# Mutating an antibody Fv against a putative phage protein

The surface this antibody covers is mostly helical, with loops at its edges, and mixes exposed hydrophobic side chains with polar and charged ones. It belongs to a putative phage protein, possibly involved in DNA packaging. All structures and binding outcomes here are computed, not measured.

Target sequence: MITLEEVKTYMRIDSEDDDRKLSSLLFSAVSYMKNAVGSGLDSNDELYKLACCMLVCHWYENAGVTGKEDVLPLGINSIVTQLQGKYGGGTSEPREIK

Starting Fv: VH: QVQLVQSGAEVKKPGSSVKVSCKASGGSIGKLGISWVRQAPGQGLEWMGWIHPDLDMANYAQKFQGRVIITADESSNTAYMELNSLKSEDTAVYYCAKIAFIYSENHPPIPVPVLDIWGQGTMVTVSS VL: DIVLTQTPLSLPVSLGDQASISCRSSQSLDDSDGNIGFHWYLQKPGQSPKLLIYKVSNRFSGVPDRFSGSGSGTDFTLKISRVEAEDLGVYFCSQQHILLPATFGAGTKLELK

Predicted starting complex, target first:
Amino acid sequence: MITLEEVKTYMRIDSEDDDRKLSSLLFSAVSYMKNAVGSGLDSNDELYKLACCMLVCHWYENAGVTGKEDVLPLGINSIVTQLQGKYGGGTSEPREIK
Amino acid sequence: QVQLVQSGAEVKKPGSSVKVSCKASGGSIGKLGISWVRQAPGQGLEWMGWIHPDLDMANYAQKFQGRVIITADESSNTAYMELNSLKSEDTAVYYCAKIAFIYSENHPPIPVPVLDIWGQGTMVTVSS
Amino acid sequence: DIVLTQTPLSLPVSLGDQASISCRSSQSLDDSDGNIGFHWYLQKPGQSPKLLIYKVSNRFSGVPDRFSGSGSGTDFTLKISRVEAEDLGVYFCSQQHILLPATFGAGTKLELK
């Protein structure tokens, strides 16, 4: 599981001033990635953790951009595609025919 | 309408463990955030931690880190709180509560959590 | 952890009185997006706590309009315009945020004189 401290290390933030904002953005990043890849996504996957950090950084630096104007970093789409292939849009251990 | 029904009262000796269950109805436990809060007799409310199973997220109060394990079982639609190495100070009513995520119009969508539905509570008594 | 200090701890009233409960946070709860995770709960005798006011000033479903919440930064207030018997119990303020520790005030017991 990605932590607030891992995100802050990625962004080189050493103060606590924005912890409440960063925590909210991290929750949104996790939600975005779990919805995009599916329930089979391993929360310890390093590519997943990187994508979460990239999303948090993007939204933190682009505050005020609306949903329709928000252009995500190109690397996010590539990472999501790779993770969807790795985890198959479901569990790593399918229960039924898929 | 989500409802939370907890397991019955327990009497424990110091040094033992307790596992309290919280069964959800009217919604899937996997899609719910579940928080655990305790209340010692005649005292206030103390947050212990929470879980969101589908997001694979959990968070624990520092005071309980290493002693508390919060889990959920989707097949039984039940959340659990296990507290180990019990002390007399752990005598309390233990509540599970559903987290409502209140979203604003901000982008990205960012929720504020709040505890909207509470279980009936489980009394745990720790005595020597 | 953020400490919430409620005053008073006991508030004796007569039915029909106005009541005011204060809660002070050890640090500002202001958020740049206006998302203040500050809430009020009521615990009636022998019952579980129930949500009363969320995000400072929003009444939860079924909560009468005689309840109002206000505040920002470190200072928050709950007011009851005309106390009724069903309002008696212990009021807890709480701060809650995604991925950060939640805390509660010690409670204010609203009781008859």
């Amino acid at each position: 599981m990605i932590t607030l401290e891992e995100v802050k290390t990625y962004m080189r933030i050493d103060s606590e001033d924005d912890d409440r904002k960063l925590s909210s953005l991290l929750f949104s990043a996790v939600s975005y990635m779990k919805n995009a890849v599916g329930s089979g996504l391993d929360s310890n996957d390093e590519l997943y953790k990187l994508a979460c950090c990239m999303l948090v950084c993007h939204w933190y630096e682009n505050a005020g951009v609306t949903g329709k104007e928000d252009v995500l970093p190109l690397g996010i789409n590539s990472i999501v595609t790779q993770l969807q292939g790795k985890y198959g849009g479901g569990t790593s251990e399918p229960r039924e025919i898929k | 309408q989500v409802q939370l029904v907890q397991s019955g009262a327990e009497v424990k000796k110091p040094g033992s463990s307790v596992k309290v269950s919280c069964k959800a109805s009217g919604g899937s436990i996997g899609k719910l955030g579940i928080s655990w809060v305790r209340q010692a007799p005649g005292q206030g409310l103390e947050w212990m931690g929470w879980i969101h199973p589908d997001l694979d997220m959990a968070n624990y109060a520092q005071k309980f880190q290493g002693r508390v394990i919060i889990t959920a079982d989707e097949s039984s639609n039940t959340a659990y709180m296990e507290l180990n190495s019990l002390k007399s100070e752990d005598t309390a009513v233990y509540y599970c509560a559903k987290i409502a995520f209140i979203y604003s119009e901000n982008h990205p969508p960012i929720p504020v959590p709040v505890l909207d539905i509470w279980g009936q509570g489980t009394m745990v008594t720790v005595s020597s | 952890d953020i400490v919430l200090t409620q005053t008073p701890l006991s508030l004796p009233v007569s039915l029909g009185d106005q009541a005011s409960i204060s809660c002070r946070s050890s640090q500002s709860l202001d958020d740049s997006d206006g998302n203040i995770g500050f809430h009020w709960y009521l615990q009636k005798p022998g019952q579980s706590p129930k949500l009363l006011i969320y995000k400072v000033s929003n009444r939860f479903s079924g909560v009468p309009d005689r309840f109002s919440g206000s505040g920002s930064g470190t200072d928050f207030t709950l007011k009851i315009s005309r106390v009724e018997a069903e309002d008696l119990g212990v009021y807890f303020c709480s701060q809650q945020h995604i991925l950060l520790p939640a805390t509660f005030g010690a409670g204010t017991k609203l009781e008859l004189k």

Numbering runs sequentially along each chain, not by an antibody convention. Each candidate is built on the best design so far, the parent sequence.

## Light-chain Q96D, I98A and L99E

With Q96D, I98A and L99E, the Fv is predicted to bind far less readily. In the parent's CDR-L3, Ile98 rests against target Phe27 and Leu99 against target Ser23 and Leu26, while Gln96 has no lasting contact. The candidate finds no reliable pose. Shrinking one hydrophobic side chain and charging its neighbour could explain this, but the mutations are not separated.

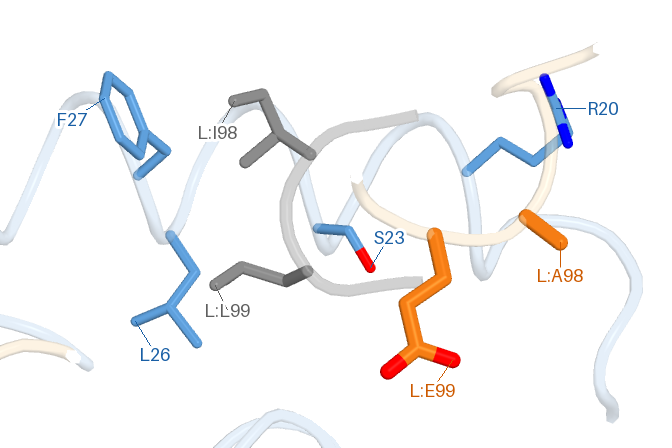
Light-chain I98A and L99E laid onto the parent's pose near target Leu26 and Phe27, with old side chains gray, new ones orange and target residues blue. Each close-up shows one of several predicted models, with close polar atoms joined by dashes; the text goes by what most predictions agree on, which may be fewer bonds.

## Heavy-chain D54G and D56S, light-chain L100G

Relative to the parent sequence, these mutations seem to disfavor complex formation in the model. Heavy-chain position 54 only grazes target Lys34 either way, but Ser56 loses the aspartate's hydrogen bond to target Ser43. Light-chain Gly100 gives up the leucine's packing against target Arg20 and Ser23, and nearby His97 loses its hydrogen bonds. Either side could be responsible.

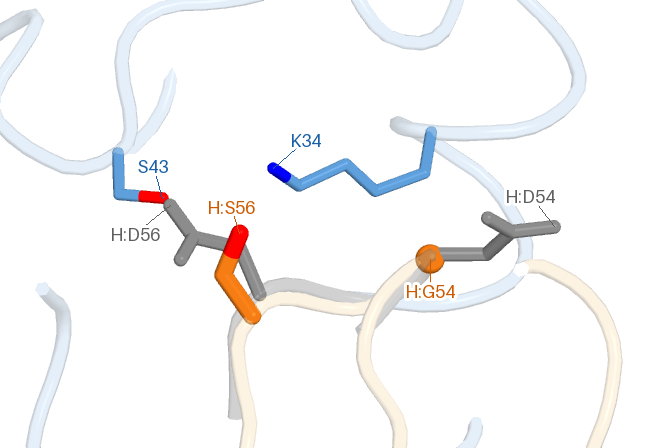
Heavy-chain D54G and D56S beside target Lys34 and Ser43.

## Heavy-chain L55Q, A58K and P108L

L55Q, A58K and P108L leave the predicted hold much looser, with no dependable pose. In the parent, Leu55 lies against target Phe27 and Lys34, Ala58 brushes target Met1, and Pro108 fits against target Leu25, Ser28 and Trp59. Added polarity in CDR-H2 and lost rigidity in CDR-H3 are both plausible causes.

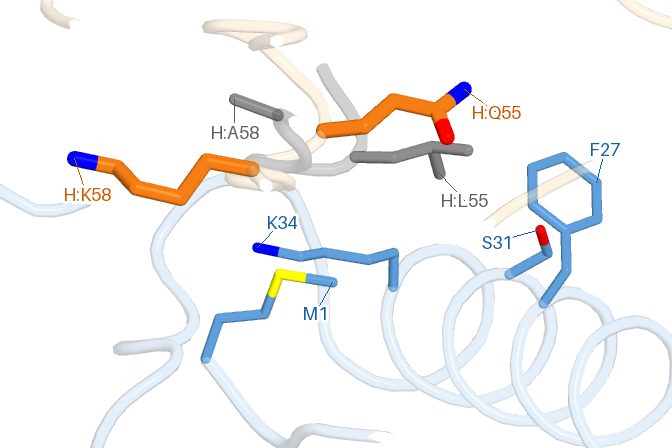
Heavy-chain L55Q and A58K near target Met1, Phe27 and Lys34.

## Light-chain H97Y

Carrying H97Y, the Fv is expected to bind about as before, and the parent stays. His97 lies along target Arg20 and hydrogen-bonds to its backbone and to target Ser24. Tyrosine keeps only the packing, while the light-chain Ser28 backbone gains a hydrogen bond to that arginine. The histidine's own bonds appear replaceable.

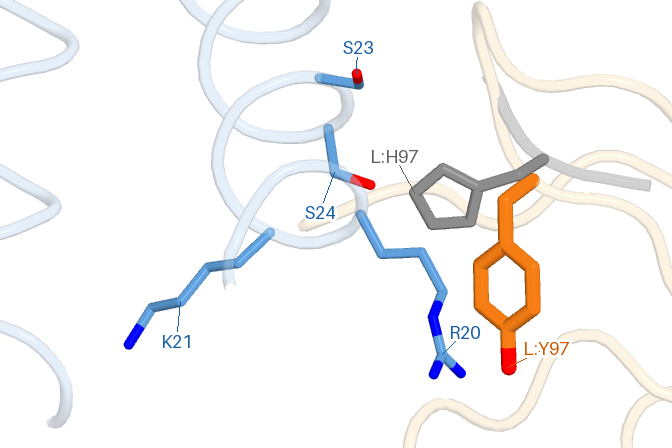
Light-chain H97Y beside target Arg20 and Ser24.

## Light-chain L99M

L99M seems to leave predicted complex formation unaffected and is not kept. Methionine retains target Ser23 and trades target Leu26 for Phe27. A flexible hydrophobic side chain of similar size apparently serves as well as leucine.

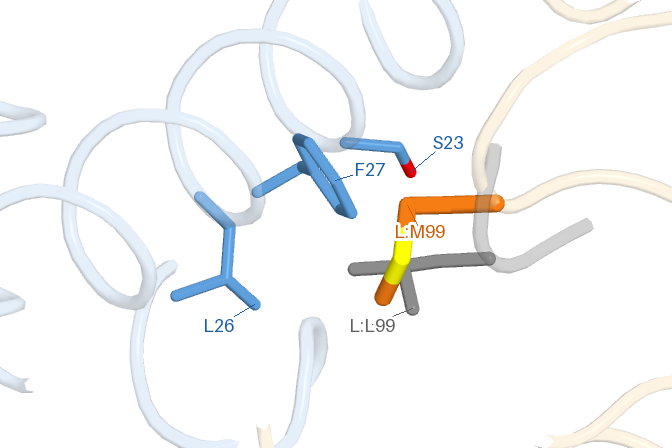
Light-chain L99M among target Ser23, Leu26 and Phe27.

## Light-chain S32D, N35D and Q96D

S32D, N35D and Q96D tighten the predicted hold, and this candidate becomes the parent. None of these positions touches the target consistently in this comparison, so direct contacts do not explain the gain. Extra negative charge may complement target Arg20 and Lys21, though no single mutation can be credited. Since Q96D is accommodated here, I98A and L99E become the likelier culprits in the first candidate.

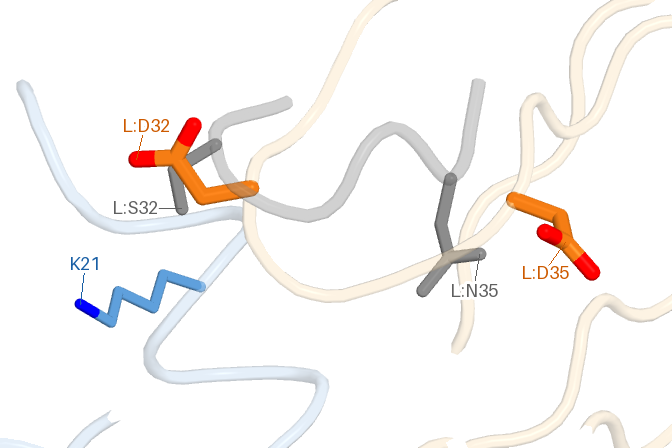
Light-chain S32D and N35D near target Lys21.

## Heavy-chain K31W, light-chain H97D and L100T

With these mutations, the Fv is predicted to bind much less readily. The pose changes: heavy-chain Trp31 meets target Val30, Lys34 and Ser43, where lysine had no stable partner. Light-chain positions 97 and 100 both lose their contacts, including those with target Arg20. The new tryptophan packing apparently cannot compensate.

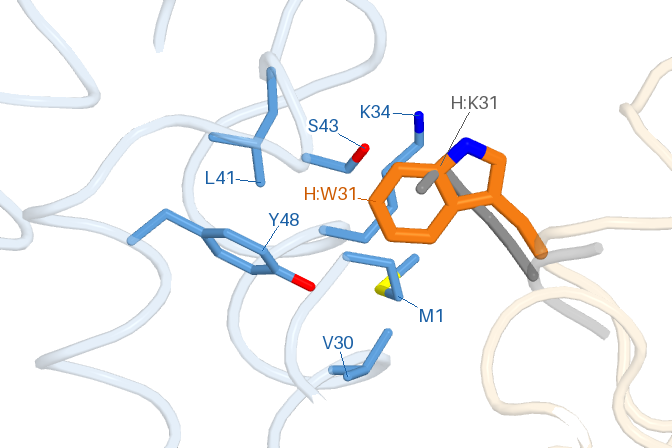
Heavy-chain K31W near target Val30, Lys34 and Ser43, with the old binder laid onto the new pose.

## Light-chain L29Y

Against the parent, L29Y is modelled to disfavor complex formation. Tyrosine presses against target Arg20, which leucine only skimmed, and light-chain Gln27 and Ser28 gain hydrogen bonds to it. However, light-chain His97 loses both hydrogen bonds and heavy-chain Pro108 leaves target Ser28. The ring may disturb a wider arrangement.

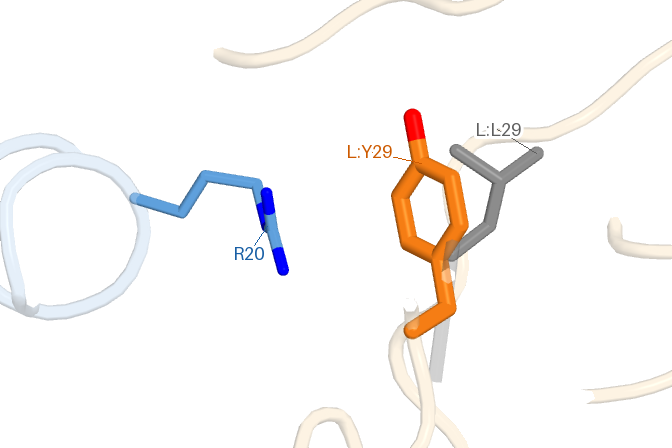
Light-chain L29Y beside target Arg20.

## Heavy-chain M57L

M57L makes the predicted hold tighter and is carried forward. Leucine touches the same target residues as methionine, Met1, Phe27 and Val30, while light-chain Leu99 slips off target Ser23. The contacts show no obvious gain; perhaps a less flexible side chain fills this hydrophobic patch at lower entropic cost.

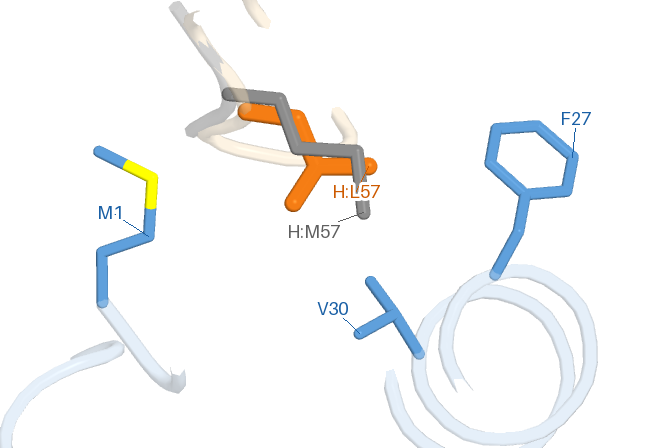
Heavy-chain M57L against target Met1, Phe27 and Val30.

## Heavy-chain L55A

Given L55A, the Fv is expected to bind far less readily. Leucine's packing against target Phe27 and Lys34 disappears, and in a different pose alanine only brushes target Met1 and Ile2. Leucine's bulk probably helps seat CDR-H2.

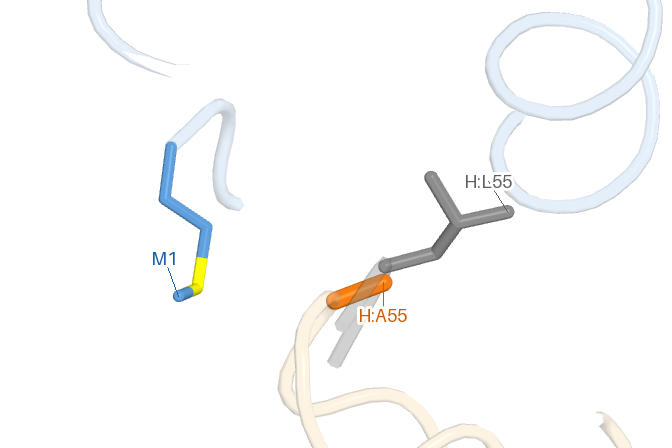
Heavy-chain L55A near target Met1, with the old binder laid onto the new pose.

## Heavy-chain Y103I

Y103I appears to disfavor predicted complex formation strongly. Tyr103 only grazes target Phe27, and isoleucine makes no lasting contact. Heavy-chain His107 leaves target Gly67, while the light-chain Ile98 backbone gains a hydrogen bond to target Ser23. These small changes hardly explain the loss; the tyrosine may support the shape of CDR-H3.

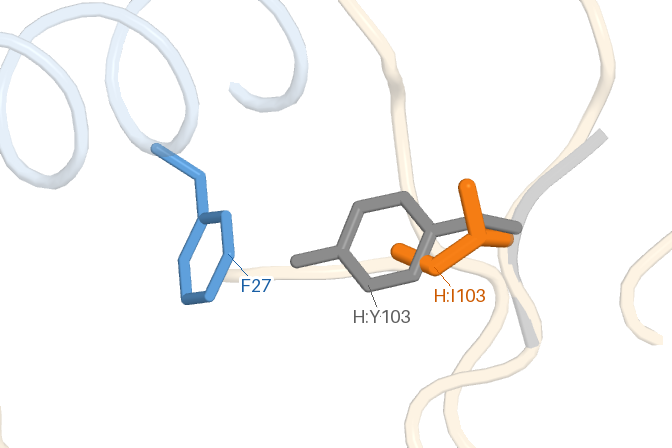
Heavy-chain Y103I near target Phe27.

## Light-chain L99A

L99A loosens the predicted hold. Alanine gives up target Leu26 and Phe27 and meets target Arg20 instead. Some packing appears elsewhere, but heavy-chain His107 loses its hydrogen bond to target Asp70. A methyl group seems too short for the patch that leucine and methionine reach.

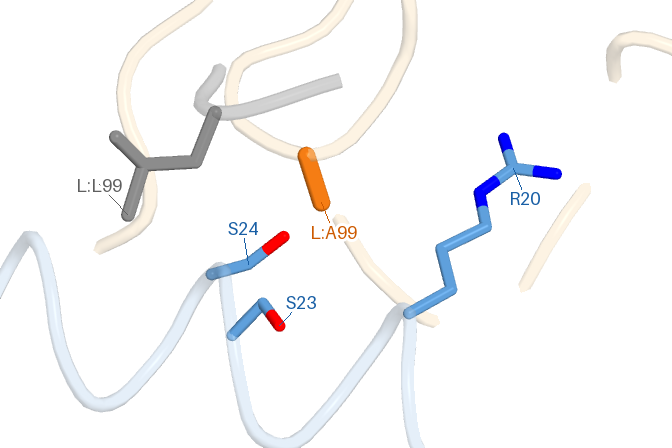
Light-chain L99A near target Arg20 and Ser23, with the old binder laid onto the new pose.

## Heavy-chain L55F

With L55F, predicted binding comes much less readily. Phenylalanine keeps target Phe27 and Lys34 and adds target Ser31, while the light-chain Leu29 backbone loses its hydrogen bond to target Arg20. Taken with L55A, this suggests a site that needs leucine's size and shape, beyond hydrophobicity alone.

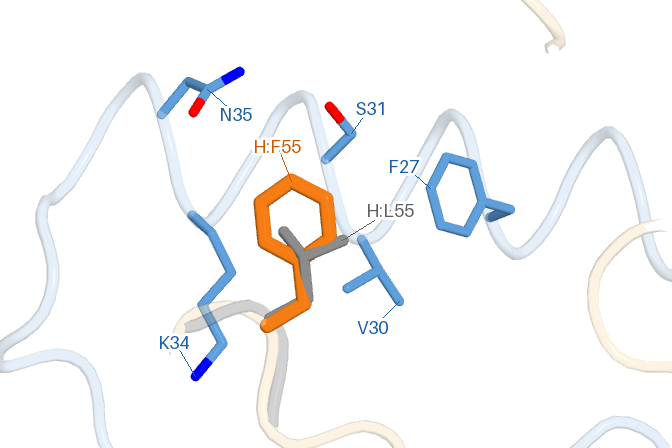
Heavy-chain L55F among target Phe27, Ser31 and Lys34.

## Heavy-chain K31N and H107Y, light-chain H97Y

Relative to the parent, this combination is computed to disfavor complex formation sharply. Heavy-chain Asn31 only skims target Ile97, and Tyr107 keeps the hydrogen bond to target Asp70 while adding one to Trp59. Light-chain Tyr97 again retains only packing, and light-chain Asp31 loses a salt bridge to target Arg20. H97Y alone was neutral on an earlier parent, which casts suspicion on the heavy-chain pair without settling it.

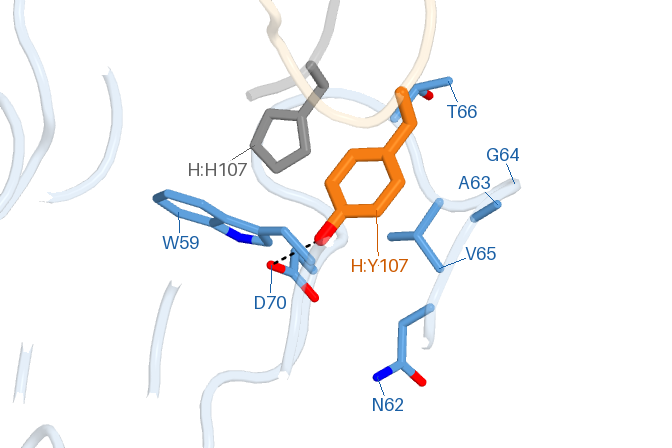
Heavy-chain H107Y near target Trp59, Thr66 and Asp70.

## Light-chain L99Y

L99Y leaves the modelled hold far looser. Tyrosine retains target Leu26 and Phe27 and adds Ser23, but heavy-chain His107 and Pro108 each lose a contact, as does light-chain Leu29. The ring may be too bulky to let the other loops settle.

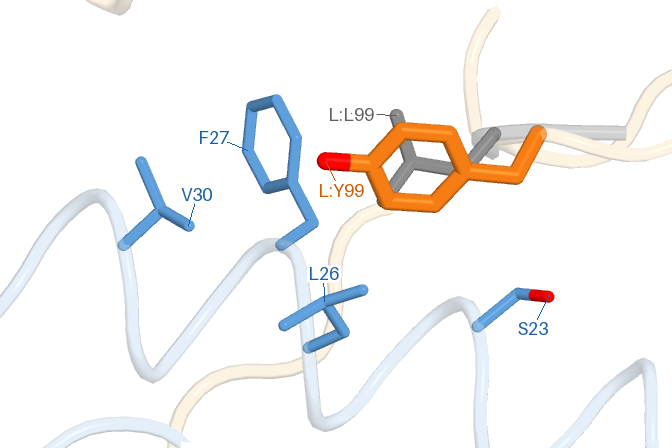
Light-chain L99Y against target Ser23, Leu26 and Phe27.

## Light-chain H97E

Bearing H97E, the Fv is predicted to bind far less readily. Glutamate makes only glancing contact with target Arg20 and Ser24, and no salt bridge forms. Tyrosine also lost the hydrogen bonds yet was tolerated, so ring packing against the arginine is probably what matters.

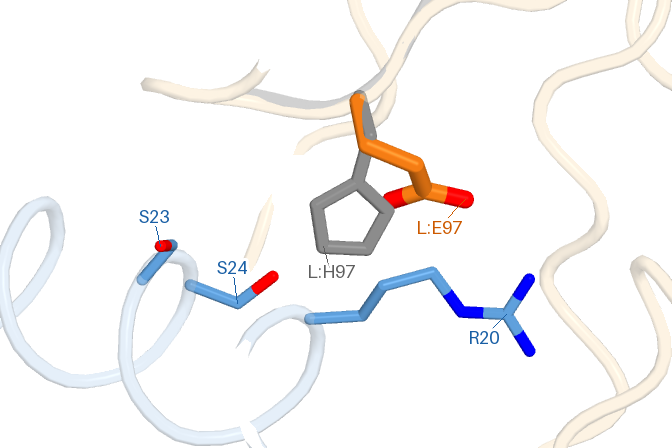
Light-chain H97E beside target Arg20 and Ser24.

## Heavy-chain D54E and F101I, light-chain H97W

Together these mutations seem to disfavor complex formation in the prediction. Light-chain Trp97 preserves the histidine's contacts, heavy-chain Ile101 still meets target Phe27, and Glu54 remains marginal to target Lys34. The visible loss is at heavy-chain His107, which leaves target Thr66 and Asp70, perhaps because CDR-H3 shifts. Which mutation causes this is unresolved.

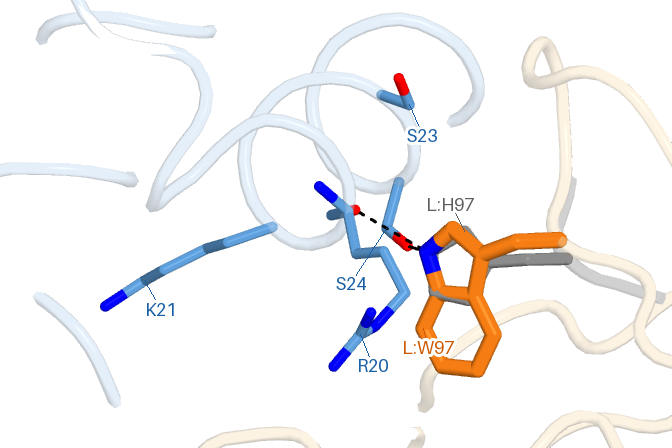
Light-chain H97W near target Arg20 and Ser24.

## Heavy-chain Y103W

Y103W loosens the predicted hold, although tryptophan engages target Phe27 more fully than tyrosine. The contacts do not explain this. The penalty is smaller than with isoleucine, consistent with a preference for an aromatic ring of tyrosine's size.

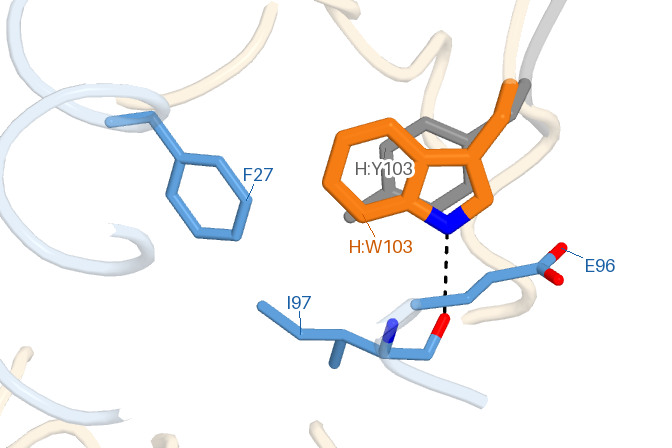
Heavy-chain Y103W near target Phe27, Glu96 and Ile97.

## The resulting design

The best design carries heavy-chain M57L and light-chain S32D, N35D and Q96D. It is predicted to bind far better than the starting Fv, with a confidently modelled interface. In this model, light-chain Asp31 and Asp32 form salt bridges with target Arg20 and Lys21 respectively, supporting the electrostatic reading.

Final Fv: VH: QVQLVQSGAEVKKPGSSVKVSCKASGGSIGKLGISWVRQAPGQGLEWMGWIHPDLDLANYAQKFQGRVIITADESSNTAYMELNSLKSEDTAVYYCAKIAFIYSENHPPIPVPVLDIWGQGTMVTVSS VL: DIVLTQTPLSLPVSLGDQASISCRSSQSLDDDDGDIGFHWYLQKPGQSPKLLIYKVSNRFSGVPDRFSGSGSGTDFTLKISRVEAEDLGVYFCSQDHILLPATFGAGTKLELK

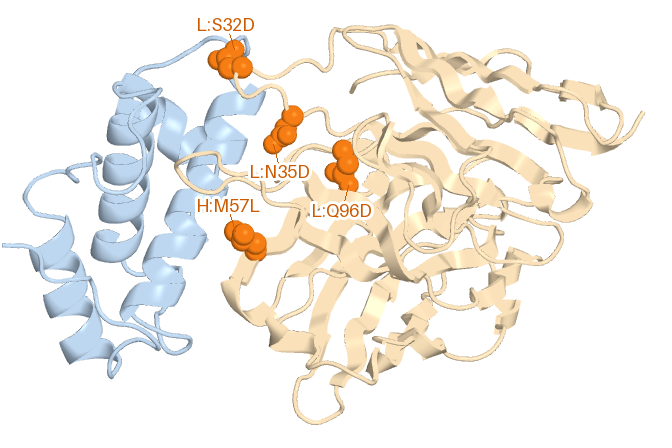
The whole final complex, with the target pale blue, the binder pale orange and side chains that differ from the start as orange spheres.

## What this target wants

The predictions favor closely fitted hydrophobic side chains around target Phe27: leucine at heavy-chain 55 and 57, and leucine or methionine at light-chain 99. Heavy-chain Phe101 and Pro111 and light-chain Ile98 complete this cluster, though none is tested alone.

Near target Arg20 and Lys21, they favor an acidic CDR-L1 and a ring, histidine or tyrosine, at light-chain 97. Heavy-chain Tyr103 is best retained despite its slight contact. Heavy-chain Asp56, His107 and Pro108 and light-chain Leu100 also contribute contacts, but are changed only in combinations, all predicted to weaken binding.

The models argue against alanine or aromatic rings at heavy-chain 55 and light-chain 99, a carboxylate at light-chain 97, and tyrosine at light-chain 29. On this surface, extra contact from a larger side chain repeatedly accompanies weaker predicted binding.